User: What is the target?

Reply: It is an ester cyclase from a Bacteroidota bacterium, possibly just one domain of the full protein.

User: And which site are we looking at on these sequences?

Target: MNKNEELVRNVFKVWETGNTEEIEQYTDSNFMEHTPDPAFKSDKKGIEYVKDLISTYREAFSNLKVDIKQVITNENKAVVYSTFKGKHTGMLNDIPPTNKEVSFDNIDIMEINNGKISGHWGIADNLNLMMQIGVLTEAELHPH

Starting nanobody: EVQLVESGGGLVQAGGSLRLSCVASGISFSSDPLAWYRQPPGNERDWVATIKGERTWYADSVKGRFTVSRDNAKNTLYLQMNSLEPEDTATYYCWDIDRDIWGQGTLVTVSS

Structure prediction before any mutation:
Amino acid sequence: MNKNEELVRNVFKVWETGNTEEIEQYTDSNFMEHTPDPAFKSDKKGIEYVKDLISTYREAFSNLKVDIKQVITNENKAVVYSTFKGKHTGMLNDIPPTNKEVSFDNIDIMEINNGKISGHWGIADNLNLMMQIGVLTEAELHPH
Amino acid sequence: EVQLVESGGGLVQAGGSLRLSCVASGISFSSDPLAWYRQPPGNERDWVATIKGERTWYADSVKGRFTVSRDNAKNTLYLQMNSLEPEDTATYYCWDIDRDIWGQGTLVTVSS
């Protein structure tokens, strides 16, 4: 396993453990989030944005697991295809707990400089998530 | 057997206050995420408040008037309801979210 793959796998372990201070080991001090998660509200920047995002997801979902399906790396980037799994037992933004099991896919692109993550772009399958927790129904997407 | 039992409901005049309790037996709440819901007469059950760890959240309609809290030593969830309005009239239920266990409910009636 190359160093860039090991780095990003260690980052996703922080999502599973909730030890958000550990993110500082893997993240450059000038880290920039380029695609803030629309399902998550924060006015924080840099590393503090990442810590706040992790904490929010861990508060929203019990037993949060990250199933990494693919990791593609080059010299200064990593792309991770993963599935987040858990149970909706806490607040997700303004959405009250539903006790529904969730499983939703994510693609994350990470820029890596000097063995640390310096940038991130990401897309989450929020449509599938919203359908699983009952915020959206199939009927609302296909009106008859 | 596991039960959640709400109490503290009753008749109160608008502007008044009530404190609801939900006591668990057969389990310990411990760190379980807990919620209050209410069902107005003839309507569906609506979310009121959630407590998980040290964090609390409130529906907009009750924010600033209601306070959710817990006392793990007494195995009890509380809802302090202040500045009550007739629209707060409902049966109030507690929910242990992770265990998916509901209480039987306690009726709150707010007269105008």
């Amino acid at each position: 396993m190359n160093k860039n793959e090991e780095l990003v796998r260690n980052v996703f372990k922080v999502w599973e453990t909730g030890n958000t201070e550990e993110i500082e080991q893997y993240t450059d001090s000038n880290f920039m989030e380029h695609t803030p998660d629309p399902a998550f509200k924060s006015d924080k920047k840099g590393i503090e944005y990442v810590k706040d995002l992790i904490s929010t997801y861990r508060e929203a979902f019990s037993n949060l697991k990250v199933d990494i399906k693919q990791v593609i790396t080059n010299e200064n980037k990593a792309v991770v295809y993963s599935t987040f799994k858990g149970k909706h037992t806490g607040m997700l933004n303004d959405i009250p707990p539903t006790n529904k099991e969730v499983s939703f896919d994510n693609i994350d692109i990470m820029e890596i400089n000097n063995g640390k993550i310096s940038g991130h772009w990401g897309i989450a399958d929020n449509l599938n998530l919203m359908m699983q927790i009952g915020v959206l129904t199939e009927a609302e997407l296909h009106p008859h | 057997e596991v039960q959640l039992v709400e109490s503290g409901g009753g008749l109160v005049q608008a502007g008044g206050s009530l404190r609801l309790s939900c006591v668990a037996s057969g389990i310990s709440f411990s760190s379980d995420p807990l919620a209050w819901y209410r069902q107005p007469p003839g309507n569906e059950r609506d979310w009121v408040a959630t407590i998980k760890g040290e964090r609390t959240w409130y529906a907009d309609s009750v924010k600033g008037r209601f306070t959710v809290s817990r006392d793990n030593a007494k195995n009890t969830l509380y809802l302090q309801m202040n500045s009550l309005e007739p629209e707060d009239t409902a049966t109030y239920y507690c929910w242990d979210i992770d265990r998916d266990i509901w209480g039987q409910g306690t009726l709150v009636t707010v007269s105008s």

Reply: The site is mostly a loop stretch of the target, including Thr89, Gly90, Met91, Asp94, Pro96, Pro97 and Thr98. It is flanked by the strand residues Lys87 and Asn99, with the helical Arg58, Glu59 and Ala60 nearby. Numbering is sequential along each chain, not by an antibody scheme. All structures and outcomes here are computed, with no measured affinities behind them.

User: What does D100E do, in the nanobody's CDR3?

Reply: It ranks worse than the start. Glutamate keeps the negative charge and adds a methylene, but neither design has a reliable pose, so there are no contacts to explain the drop. The start remains the running best.

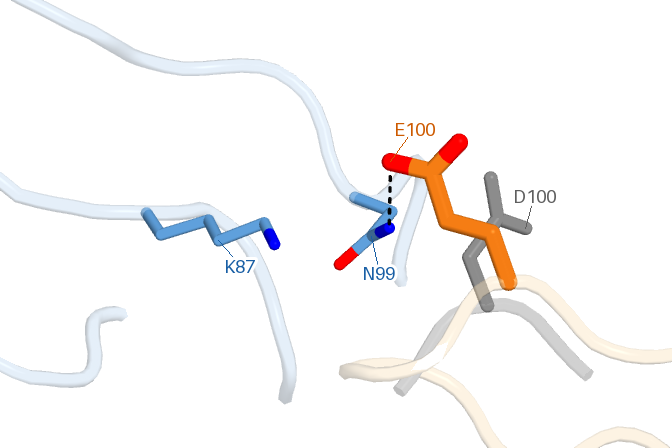
D100E near target Lys87 and Asn99, with the old side chain gray, the new one orange and target residues blue. In every panel, a dashed line is a polar contact in that particular model; the text follows the consensus of the predictions, so the two can differ.

User: And T50V, in CDR2?

Reply: This mutant ranks far better and becomes the running best. A well-defined pose appears, with Val50 resting against the target's Met91 and Pro97. Valine is nearly the same shape as threonine, with a methyl in place of the hydroxyl. Both target side chains are nonpolar, so the likely benefit is covering them without burying a polar group.

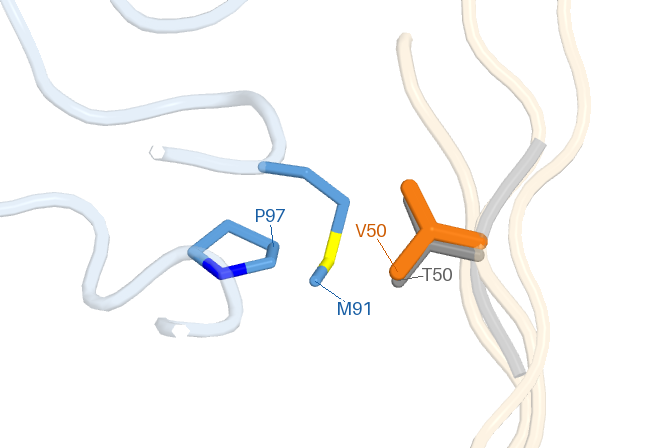
T50V with target Met91 and Pro97.

User: What about P33S in CDR1 together with I97V in CDR3?

Reply: Predicted affinity is higher, and both mutations are carried forward. Pro33 only grazed the target's Thr89, whereas Ser33 hydrogen-bonds to its backbone. Val97 keeps isoleucine's packing against target Thr89 and Pro97 but gives up the packing and backbone hydrogen bond with Asn99, which the nanobody's Asp100 now touches. The nanobody's Asp98 also loses a salt bridge and a backbone hydrogen bond to target Lys87. The new serine bond is a plausible source of the gain, but the two mutations cannot be credited separately.

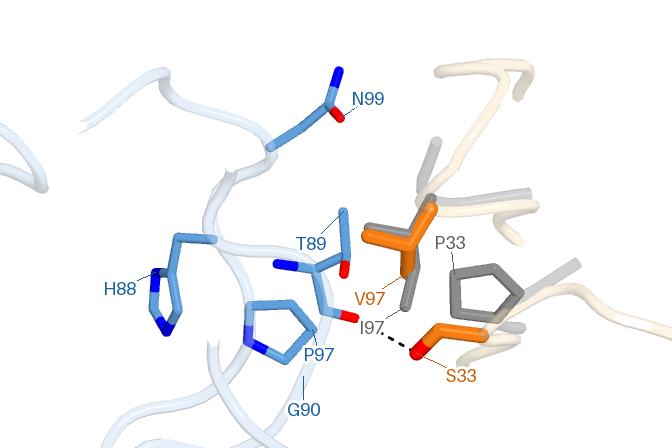
P33S and I97V with target Thr89, Gly90, Pro97 and Asn99.

User: How do W95T and D100E fare as a pair in CDR3?

Reply: They rank worse than the running best. Trp95 spreads its broad ring over the target's Pro97, Thr98 and Asn99, while the small threonine makes no lasting contact. Glu100 hydrogen-bonds to Asn99, where aspartate simply packed, and the nanobody's Val97 comes away from target Thr89. Losing the ring probably matters, though D100E also lowered the ranking of the starting design and may share the blame.

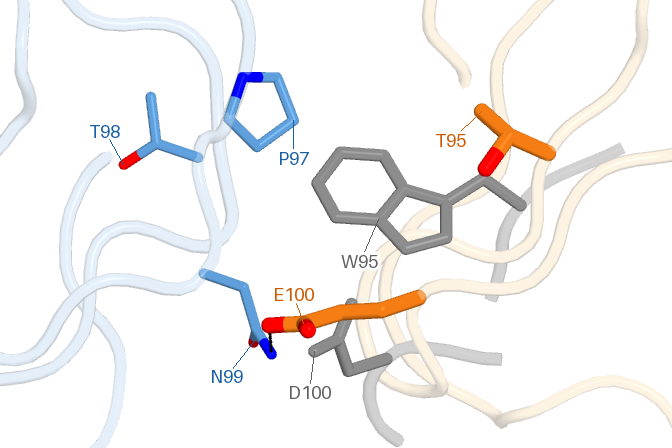
W95T and D100E with target Pro97, Thr98 and Asn99.

User: What happens with V50I plus D98F, in CDR2 and CDR3?

Reply: Predicted affinity is far lower, and the nanobody takes a different pose. Ile50 still meets the target's Met91 and Pro97 and adds Gly90. Asp98 lay against target Thr89, but Phe98 sits against Gly18, Ser55, Arg58 and Glu59, with a backbone hydrogen bond to Arg58. Either larger side chain could be behind the shift, and the added contacts bring no net benefit.

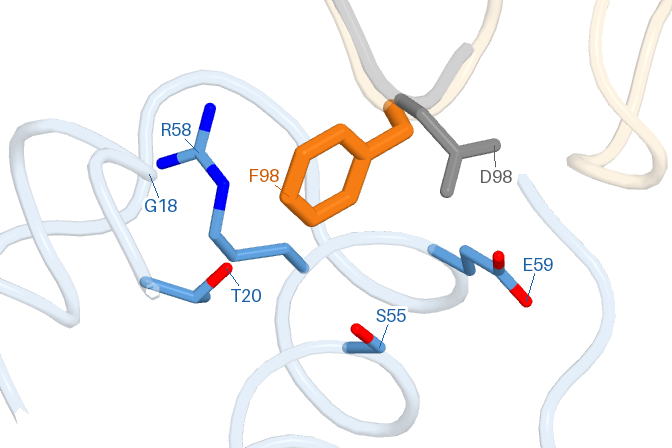
D98F with target Gly18, Ser55, Arg58 and Glu59, the old binder laid onto the new pose.

User: What does W57L do in CDR2?

Reply: It ranks far worse. Trp57 spans the target's Glu59 and Met91, while leucine keeps Met91 but lies toward Asp94, Ile95 and Pro96. The nanobody's Val50 picks up Pro96 too. Meanwhile its Trp47 leaves Met91, its Trp95 leaves Pro97, and its Lys52 loses a hydrogen bond to the Glu59 backbone. The large ring seems to hold the wider interface in register, which nonpolar character alone does not achieve.

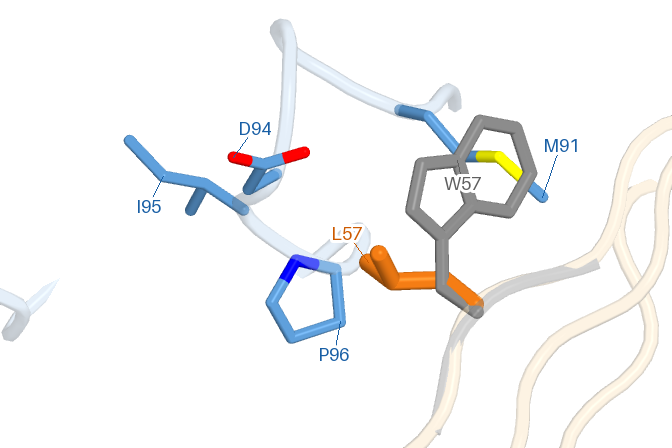
W57L with target Met91, Asp94, Ile95 and Pro96, the old binder laid onto the new pose.

User: And V50I combined with V97T?

Reply: The mutant ranks far worse and has no dependable pose. In the running best, Val50 covers the target's Met91 and Pro97, and Val97 covers Thr89 and Pro97. One mutation adds bulk and the other adds a hydroxyl beside that same proline. Isoleucine at 50 is now common to two steep falls, which makes it suspect, but it has a partner mutation in both.

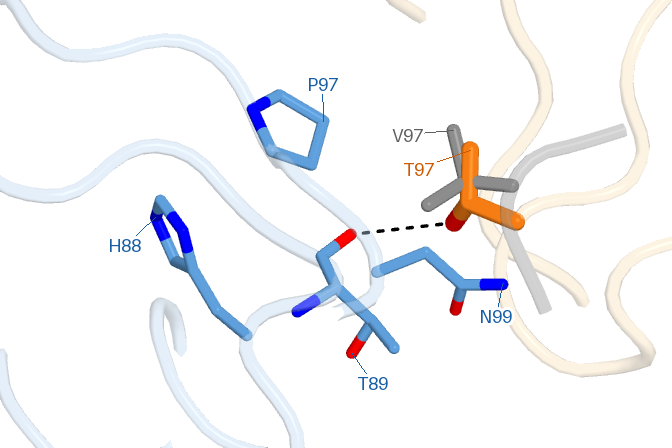
V97T with target His88, Thr89, Pro97 and Asn99.

User: How about D100G?

Reply: Predicted affinity is lower. Asp100 leans on the target's Asn99, which glycine hardly reaches. The nanobody's Asp98 regains its backbone hydrogen bond to target Lys87, but that is not enough. The cost may come from the lost packing or from a more flexible CDR3.

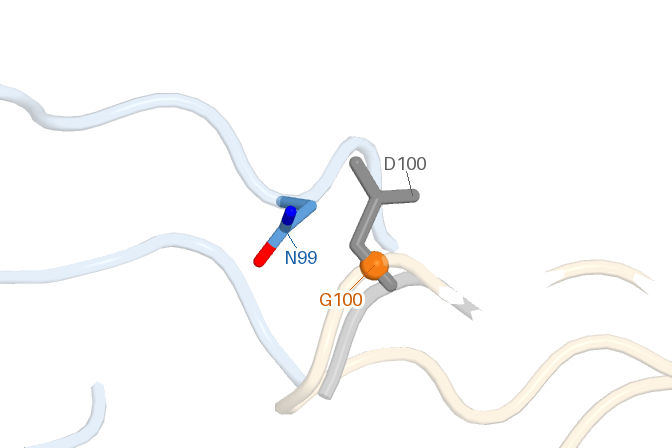
D100G with target Asn99.

User: What if V50T puts the original threonine back?

Reply: The design ranks far worse. Thr50 touches the same target residues as valine, Met91 and Pro97, so the contacts alone don't show why. Chemistry suggests a reason: a hydroxyl pressed against nonpolar groups gives up its hydrogen bonds to water and gets little in return.

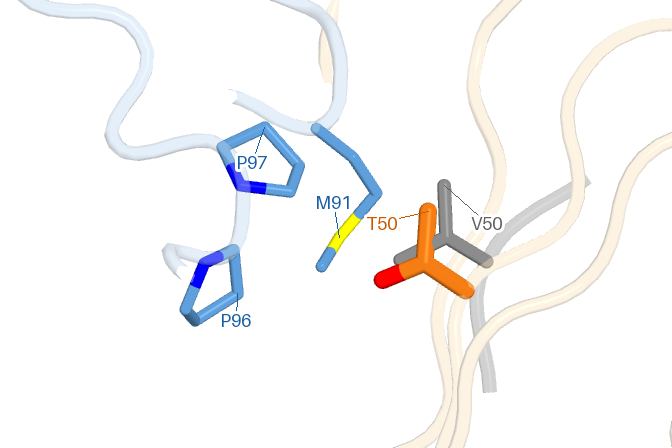
V50T with target Met91, Pro96 and Pro97.

User: And V50W?

Reply: Predicted affinity is far lower, and the pose becomes uncertain. Tryptophan is largely nonpolar, but its double ring is probably too big for the space valine fills against the target's Met91 and Pro97.

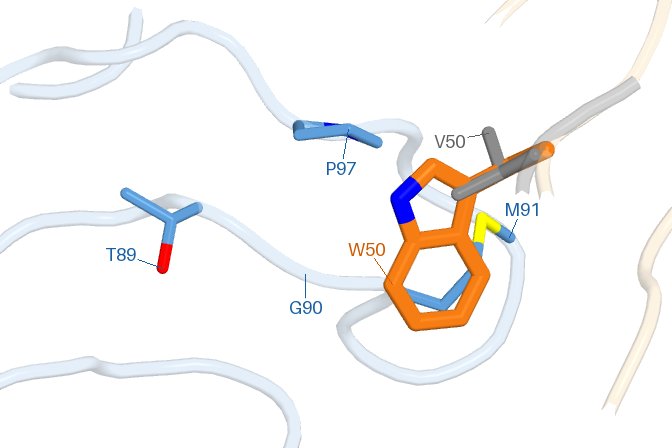
V50W with target Thr89, Gly90, Met91 and Pro97.

User: What comes of V97A?

Reply: It ranks worse. Alanine keeps the contact with the target's Pro97 and forms a backbone hydrogen bond to Asn99, but no longer packs against Thr89. Both valine and isoleucine can reach Thr89 and Pro97 together, so a lone methyl is probably too short here.

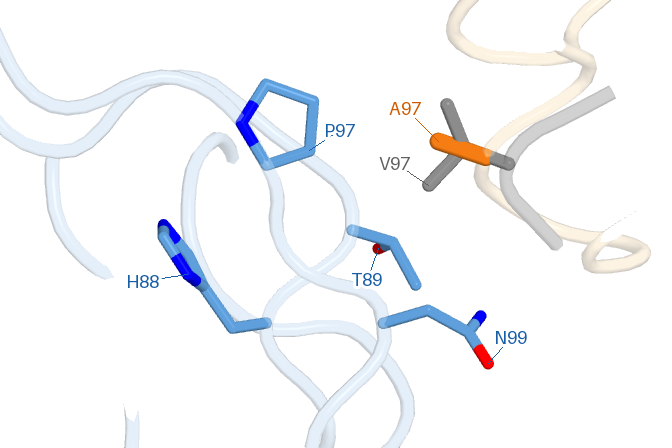
V97A with target His88, Thr89, Pro97 and Asn99.

User: And alanine at the other valine, V50A?

Reply: That mutant ranks far worse. Ala50 only brushes the target's Met91 and loses Pro97. It is nonpolar, but presumably leaves a gap where valine's two methyls sat.

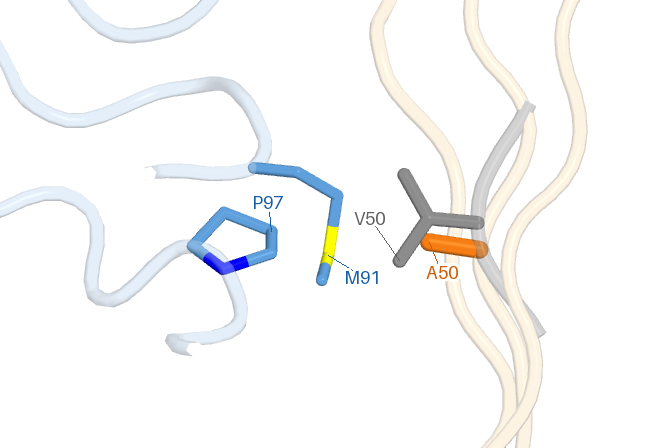
V50A with target Met91 and Pro97.

User: What does R55E do in CDR2?

Reply: It lowers predicted affinity. Arg55 lies along the target's Glu59 and forms a salt bridge with it, whereas Glu55 has no stable contact with the target. Reversing the charge removes the attraction and may add repulsion between two acidic groups.

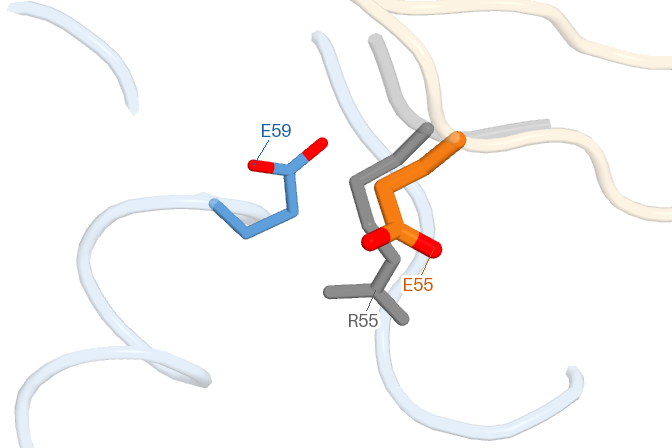
R55E with target Glu59.

User: How does F29S fare, in CDR1?

Reply: It ranks better and becomes the running best. Neither phenylalanine nor serine makes a persistent contact with the target, so the interface does not account for the gain. An indirect effect on the shape of CDR1 is possible, but that is conjecture.

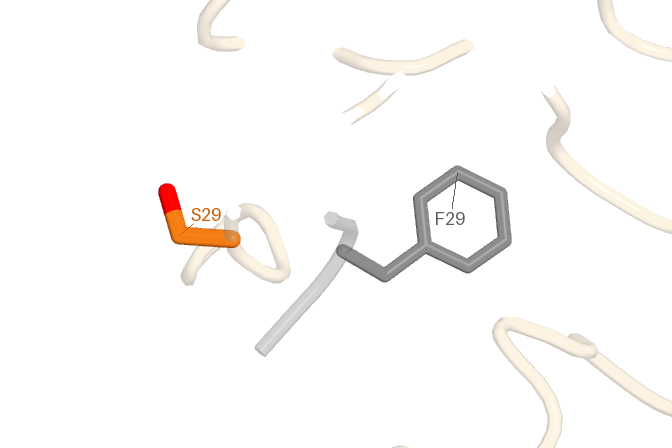
F29S, with the old binder laid onto the new pose and no target residue close enough to be drawn.

User: What about V50M?

Reply: Predicted affinity is far lower. Met50 keeps the target's Met91 and Pro97 and adds Gly90, and the nanobody's Tyr37 gains a hydrogen bond to the Pro97 backbone. However, target Thr89 loses both its packing with Ser33 and its hydrogen bond with Lys52. The longer side chain appears to nudge these nanobody neighbors out of place.

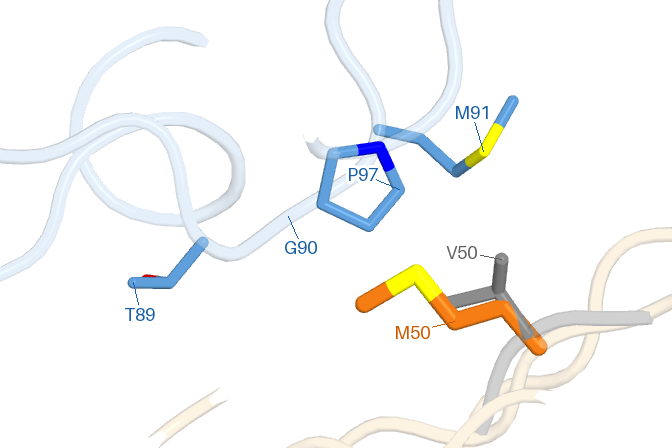
V50M with target Thr89, Gly90, Met91 and Pro97.

User: And R55Y?

Reply: This ranks worse than the running best. Tyrosine packs against the target's Glu59 as arginine does, but it is uncharged and cannot form the salt bridge. Taken with R55E, this suggests that the positive charge itself matters.

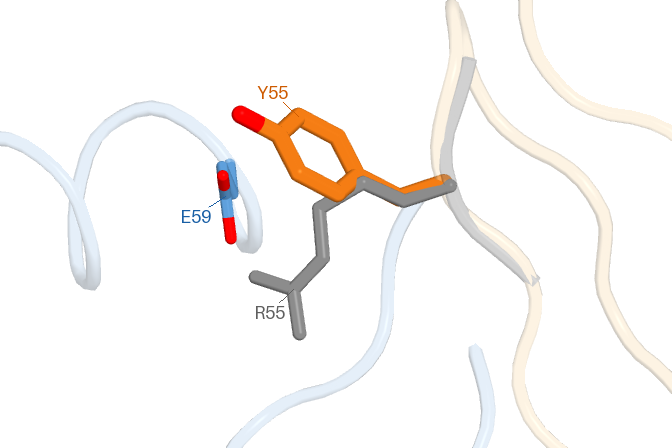
R55Y with target Glu59.

User: Which design is best overall?

Reply: The one carrying T50V, P33S, I97V and F29S. It ranks far better than the start, and its predicted interface is well defined.

Its sequence is: EVQLVESGGGLVQAGGSLRLSCVASGISSSSDSLAWYRQPPGNERDWVAVIKGERTWYADSVKGRFTVSRDNAKNTLYLQMNSLEPEDTATYYCWDVDRDIWGQGTLVTVSS

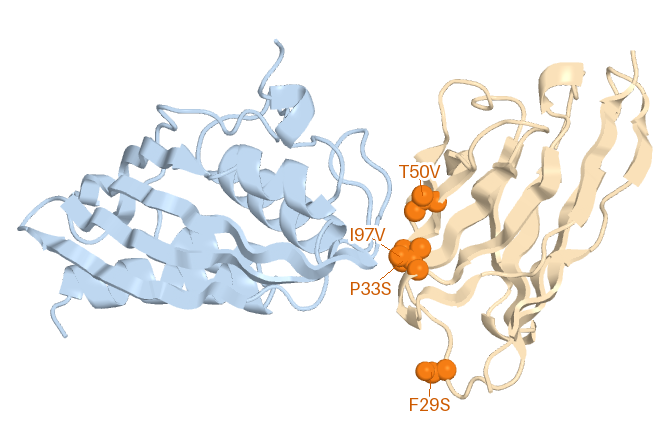
The whole final complex, with the target pale blue, the binder pale orange and side chains that differ from the start as orange spheres.

User: So what does this target want from a binder?

Reply: The predictions favor closely fitted nonpolar cover for the target's Met91 and Pro97. Nanobody position 50 is the clearest case: valine suits it, while polar threonine, small alanine and larger methionine or tryptophan all rank far worse. Around it, Trp57 spans target Glu59 and Met91, Trp95 covers Pro97 through Asn99, and Val97 links Thr89 with Pro97. The framework's Trp47 also rests on Met91 and Pro96, though no mutant tests it.

At the edges, the predictions favor a positive side chain, Arg55, facing target Glu59, and Asp100 over glycine beside target Asn99. The best design also has hydrogen bonds from Ser33 to the target's Thr89 backbone and from Lys52 to Thr89 and the Glu59 backbone, although their separate worth is unknown. Serine is preferred to phenylalanine at 29, with no direct contact to explain it.

The predictions argue against changing the size or polarity of Val50, shrinking Trp57 or Val97, removing the positive charge at 55 and, less certainly, replacing Trp95. They also disfavor gaining a new contact at the cost of the existing fit around the target's Thr89, Met91 and Pro97.